Client: The target is a bacterial amino acid transporter, possibly just one domain of it.

Target sequence: MRVSDVVTFCRRLETMGVRLWLDGGWGVDALLGEQTREHGDLDIVVEQRHVDRVRDMLEADGFRNVPRPDTRPCNFVLGHPDGRLIDFHVVTFDAEGNGLYEPSYTFPAAVFTGQGSIEGFDVRCLSAAHQIARNGYVWRDSDHADVRALCARFNLPLPRPS

Starting minibinder: MSLLEILAQVETYKDFVKFAKELEKYLTEKGITPASEAVADEMRVRLAWLLYSLKEAEKRGDKEAFKLLLEIAGVDVFNAQEKIKRLNQ

Predicted starting complex, target first:
Amino acid sequence: MRVSDVVTFCRRLETMGVRLWLDGGWGVDALLGEQTREHGDLDIVVEQRHVDRVRDMLEADGFRNVPRPDTRPCNFVLGHPDGRLIDFHVVTFDAEGNGLYEPSYTFPAAVFTGQGSIEGFDVRCLSAAHQIARNGYVWRDSDHADVRALCARFNLPLPRPS
Amino acid sequence: MSLLEILAQVETYKDFVKFAKELEKYLTEKGITPASEAVADEMRVRLAWLLYSLKEAEKRGDKEAFKLLLEIAGVDVFNAQEKIKRLNQ
């Protein structure tokens, strides 16, 4: 996913009145205000009530489902023949603003407060706290790079200092 | 020594790791145990990291870092509460 593809997609959703939050590697780069590495896909969080409209728009542009063993209604990938990949994380907000995602996981309301920029465009993203607090010590090398970049930006020691 | 006495002596990152181990022991005695040793290690490291980083951010007057660390702690508390709710259902 090129930076121009991300900006184009974000602007399309804003024109449609659809809020999205950047997650994953593009979410980290948005929080930092600069692209720190190449990204194979774009991770987004969107509300369930908008999924059909966003899916229809992308399919009209040539995106199709990319089946995975773990594909579910709340988490699926749309891909374009040119190599663009968008990884959807679908939430329904409860009365407290928590993002209900799946039976075993709910996004806390506080993580929907991230503000960042992609080439000068203001975007919503999941918070730096979300990115640092995320699961597990068996991460991809890119996930380790993202945490290191955020810790450097905020003057934090690495969670595993060696 | 009690948890409060240990916490009062915490000065270094290694002291925070010691505190995290004693807290884990206390929770285990209350029937709250991690699913595996890997999960236990993650919990110890995370708690030690948060407490040490909060102390250092406060000491240097870094309000931005301090706020972020509190937000991270809030995410961890929320997730723990959600896991407890699922276990009690």

Every structure and binding outcome here is computed rather than measured.

What do the binder mutations D41P, E42L and L69E do to the interaction?

Consultant: They are predicted to loosen it drastically. The binder's D41 forms a salt bridge with target R160, E42 grazes target Y137 and R160, and L69 rests against target L156. The variant cannot be placed reliably, so its contacts are unknown. Proline in a helix and a charge facing leucine are both plausible causes.

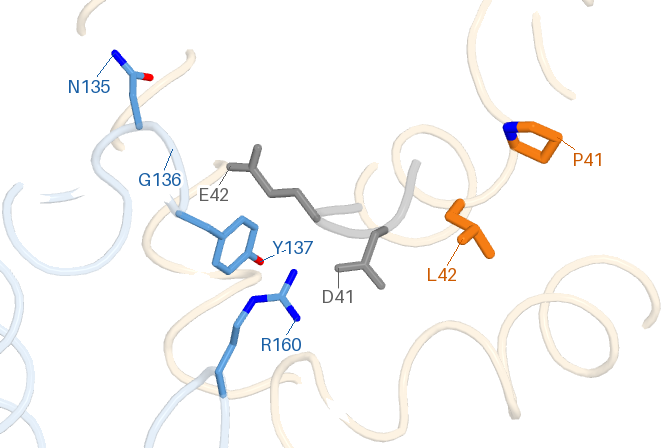
E42L and D41P laid onto the earlier pose near target Y137 and R160, with old side chains gray, new ones orange and target residues blue. Here and below, any dashes link polar atoms that lie close in one sampled model; some don't hold up in repeat predictions, and the text doesn't count them.

Client: Would ordering E42D give me a better binder?

Consultant: No, the prediction is an equivalent one. Glutamate only brushes target Y137 and R160, and the shorter aspartate only brushes G136, Y137 and R140. Neither seems to contribute much, and the starting design remains the incumbent.

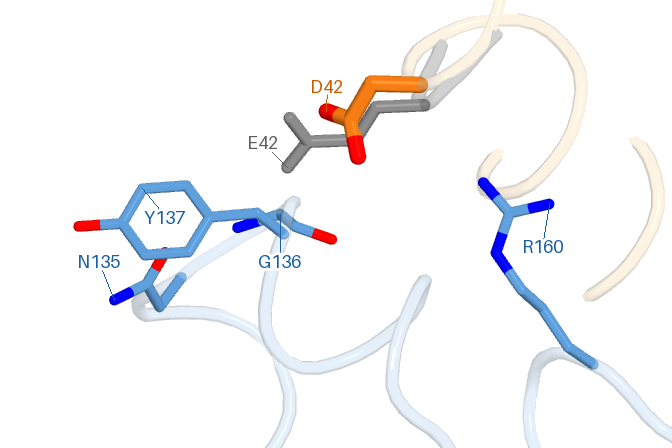
E42D beside target G136, Y137 and R160.

Client: Would K21E, R46K and D62N together hurt the binder's grip?

Consultant: No, they should improve it, and this becomes the incumbent. Position 46, in the binder's third helix, trades a hydrogen bond to the backbone of target A133 for contact with Y137. In the binder's loop, N62 donates a hydrogen bond to the backbone of target F154, which aspartate merely skimmed. Position 21 has no lasting target contact either way. No one mutation can take the credit.

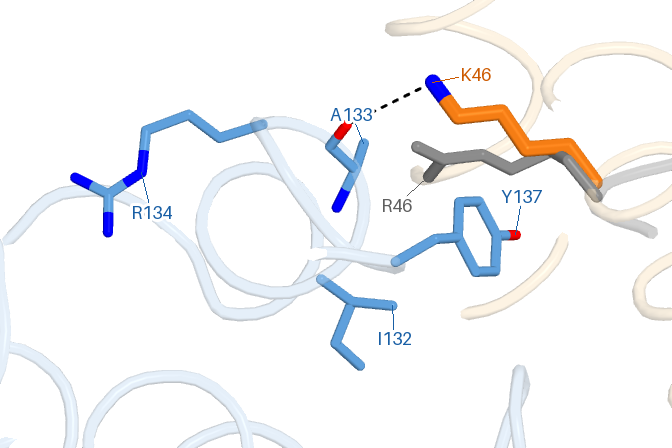
R46K near target A133 and Y137.

Client: What does K46R alone do to the interaction?

Consultant: It loosens it in the model, so K46 stays. Arginine recovers the hydrogen bond to target A133 and still touches Y137. The contacts don't explain the drop, and they show that an added hydrogen bond is no guarantee of a predicted gain.

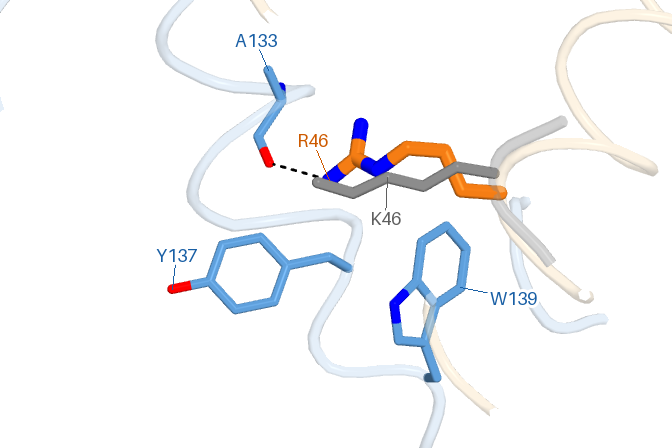
K46R with target A133, Y137 and W139.

Client: Would ordering N62S, E71S and F78M improve on the incumbent?

Consultant: No, expect a much worse binder. In the binder's fourth helix, F78 lies across target N98, T106 and P108, while methionine reaches only P108. S62 gives up the hydrogen bond to target F154, and position 71 hardly meets target A129 before or after. Either loss could matter.

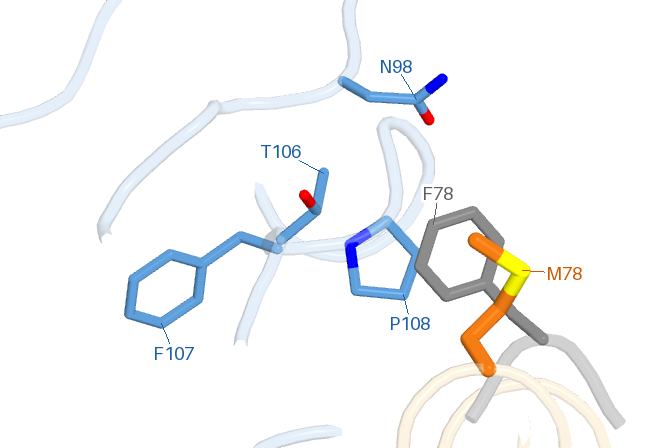
F78M against target N98, T106 and P108.

Client: Would V45F, W49Y and A65V hurt the grip?

Consultant: Yes, predicted binding weakens sharply. The binder's W49 nestles among target I132, L156 and P159. The smaller tyrosine keeps its hydrogen bond to the P157 backbone but loses I132 and L156. F45 shifts from target Y137 toward the chain's end, and V65 meets target L156 less well than alanine does. Salt bridges to target R153 and R160 also vanish, so the new shapes may unsettle the whole patch.

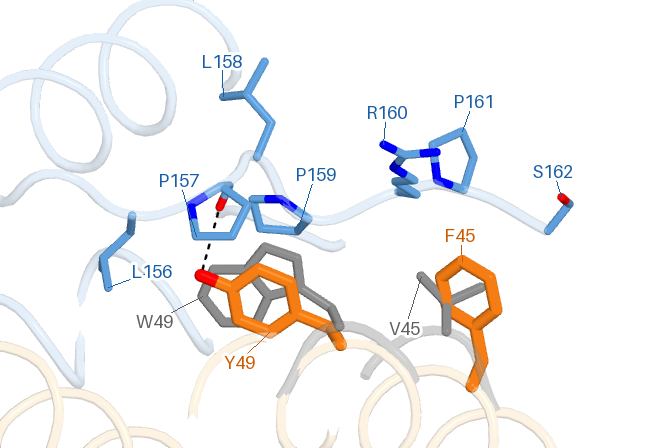
W49Y and V45F along target L156 to S162.

Client: What do K46R, L68Q and N79Y do to the interaction?

Consultant: They loosen it severely in the prediction, leaving no trustworthy bound arrangement. In the incumbent, K46 touches target Y137, L68 sits among target A128, A129 and F154, and N79 skims target Y105 and T106. Polar glutamine seems ill suited to leucine's greasy site, though this round doesn't isolate it.

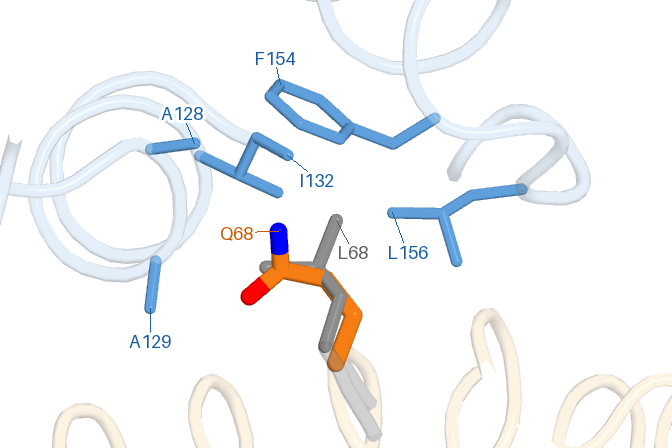
L68Q near target A128, A129 and F154.

Client: Would ordering F78I get me a better binder?

Consultant: No, a far worse one is predicted. Isoleucine keeps target P108 but loses N98 and T106, and the binder's R86 loses its hydrogen bond to the backbone of target S104. New hydrogen bonds to target Y137 and P159 don't compensate. Being hydrophobic is apparently not enough here, and the ring's broad face probably matters.

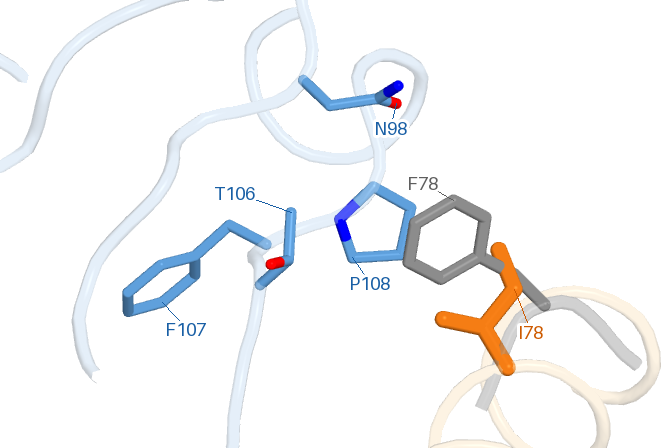
F78I beside target N98, T106 and P108.

Client: Would A38K, K46R and Y52F hurt the grip?

Consultant: Yes, they are expected to weaken it. Position 38 stays clear of the target, and F52 touches target P157 as tyrosine does. R46 bonds to the backbone of target A133 and leans on W139 instead of Y137, while binder D41 and V45 lose target R160. K46R alone also fares worse on this incumbent, so it may account for the decline.

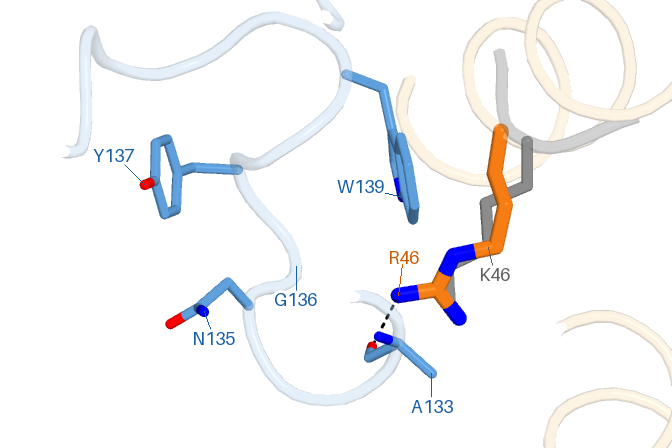
K46R among target A133, Y137 and W139.

Client: What do K46I, W49F and D76V do to the interaction?

Consultant: Nothing notable in the prediction, so the incumbent stands. I46 meets target V138 and W139 instead of Y137. F49 touches target V138 and P159 but, lacking tryptophan's ring NH, cannot hydrogen-bond to P157. Position 76 remains marginal beside target A133. Binder L68 and V75 pick up target L156 and A129, so new hydrophobic contacts may offset the losses.

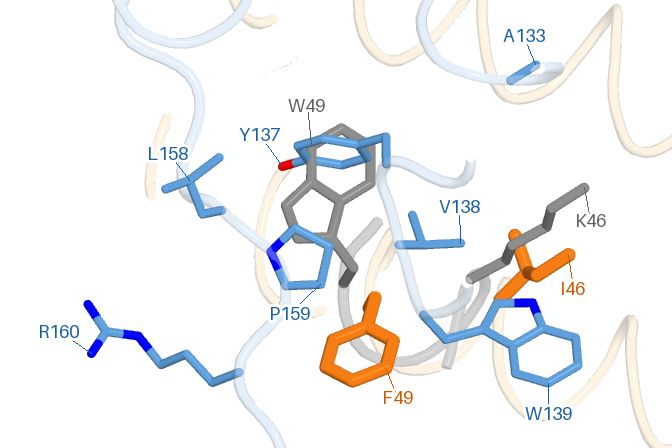
W49F and K46I near target V138, W139 and P159.

Client: Would ordering K46Y, Y52E and N62D give me a better binder?

Consultant: Yes, the model favors it, making it the new incumbent. Yet all three positions lose contact: Y46 leaves target Y137 and only grazes A133 and W139, E52 lets go of target P157, and D62 drops the bond to target F154. Elsewhere, binder W49 and R60 gain hydrogen bonds to the backbone of target L158 and N155, respectively. Better seating of those residues may explain the gain.

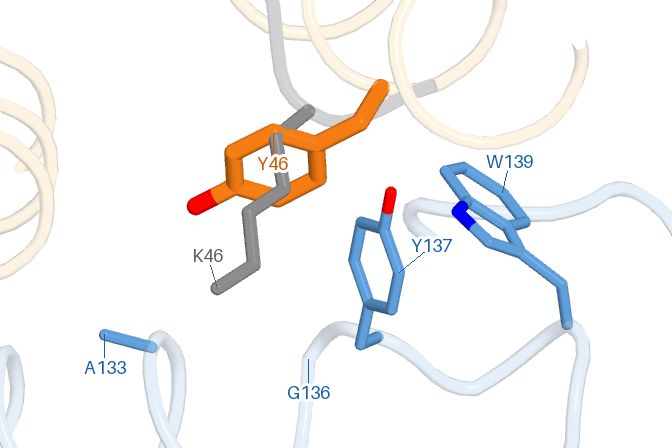
K46Y near target A133, Y137 and W139.

Client: Would F78L hurt the grip?

Consultant: Yes, it should weaken binding. Like methionine and isoleucine, leucine holds target P108 but misses N98 and T106. That recurring pattern suggests this surface needs the reach of a flat aromatic ring.

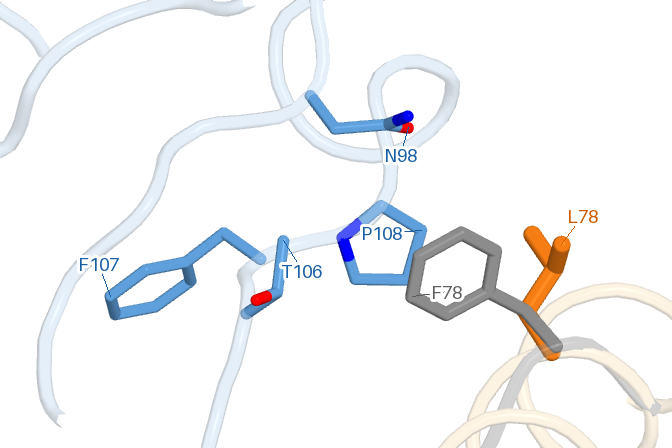
F78L with target N98, T106 and P108.

Client: What do Y46F, R60A and E64K do to the interaction?

Consultant: The predicted interaction holds, and the incumbent is unchanged. A60 loses the hydrogen bond to target N155, and K64 loses glutamate's salt bridge with target R153 and its contact with F154. However, F46 settles against target I132, G136 and Y137, more closely engaged than tyrosine, and binder W49 gains target I132 and L156. Nonpolar gains plausibly balance polar losses.

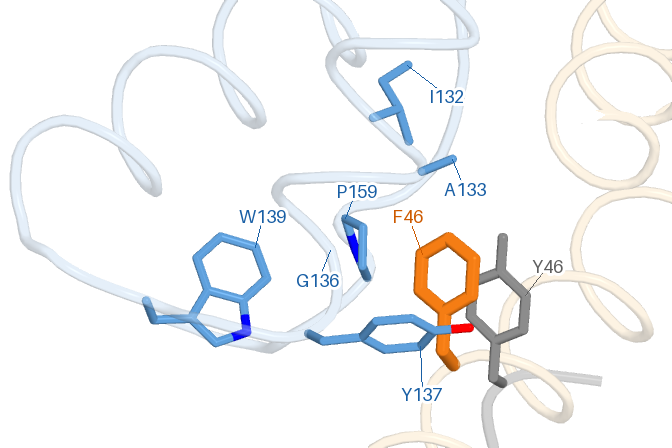
Y46F beside target I132, G136 and Y137.

Client: Would ordering Y46R give me a better binder?

Consultant: Yes, it is predicted to bind better and becomes the incumbent. Where tyrosine only skims target A133 and W139, arginine hydrogen-bonds to the A133 backbone and lies against Y137. That may explain its edge over tyrosine, but it makes the same contacts when it loses to lysine. Those comparisons also differ at binder positions 52 and 62, so context may matter.

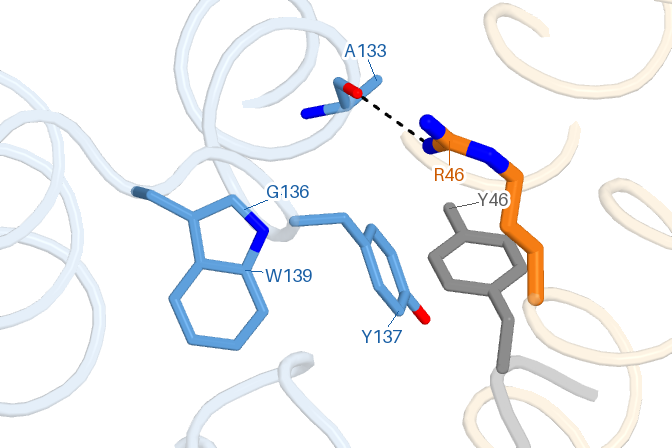
Y46R near target A133, Y137 and W139.

Client: Would R46Y, L68V and V75W hurt the grip?

Consultant: Yes, the computed grip is much weaker. Y46 keeps target Y137 but loses the A133 bond. Of leucine's partners on the target, A128, A129, F154 and L156, the shorter V68 retains only F154. W75 reaches target Y105 and R134 and hydrogen-bonds to H130, but gives up valine's contacts with V111 and A129. Its bulk may displace the binder, since W49 also loses its bond to target P157.

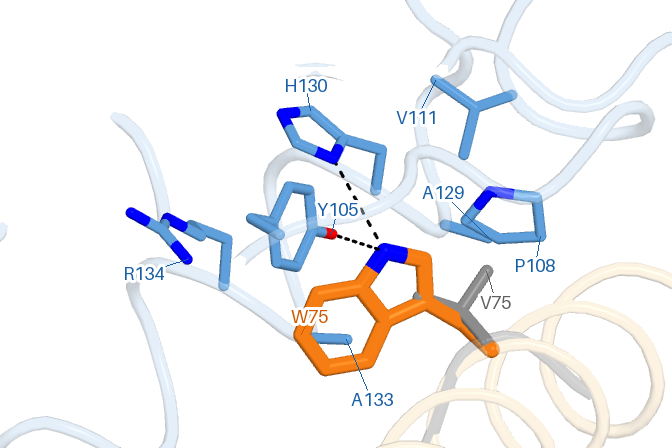
V75W among target P108, V111, A129, H130 and A133.

Client: Which design is best overall?

Consultant: The incumbent carrying Y46R, which is predicted to bind far better than the start. Positions 46 and 62 are back to their original residues, leaving only K21E and Y52E. Neither glutamate makes a steady target contact and neither is tested alone, so any benefit is presumably indirect.

Final sequence: MSLLEILAQVETYKDFVKFAEELEKYLTEKGITPASEAVADEMRVRLAWLLESLKEAEKRGDKEAFKLLLEIAGVDVFNAQEKIKRLNQ

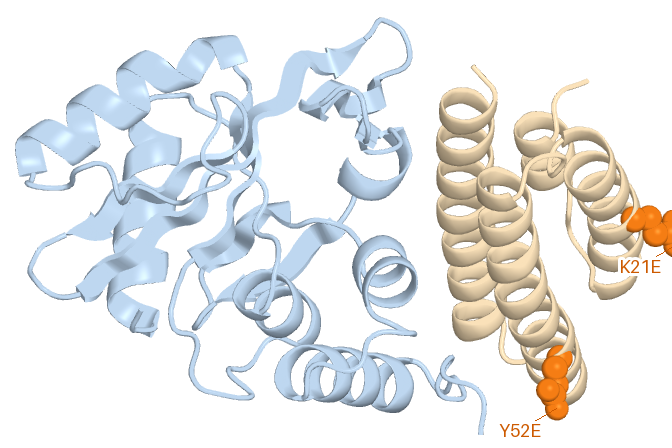
The final complex, with the target pale blue, the binder pale orange and the side chains that differ from the start as orange spheres.

Client: What does this target want from a binder?

Consultant: The predictions favor a hydrophobic face on the binder's fourth helix. The clearest case is phenylalanine at 78, spanning target N98, T106 and P108. Beside it, V75 fits among target P108, V111, A129 and A133, I72 meets A129 and I132, and L68 and L69 cover the patch around F154 and L156.

Hydrogen bonds to the target's backbone surround that face: binder W49 to P157 and L158, R46 to A133, R60 to N155, and R86 to P103 and S104. There is some latitude, since the best residue at 46 depends on the comparison, and W49F and R60A are each tolerated alongside other mutations.

The predictions argue against aliphatic replacements at 78. With less certainty, because these come in combinations, they also disfavor polar or shorter residues at 68, charge at 69, bulk at 75 and proline at 41.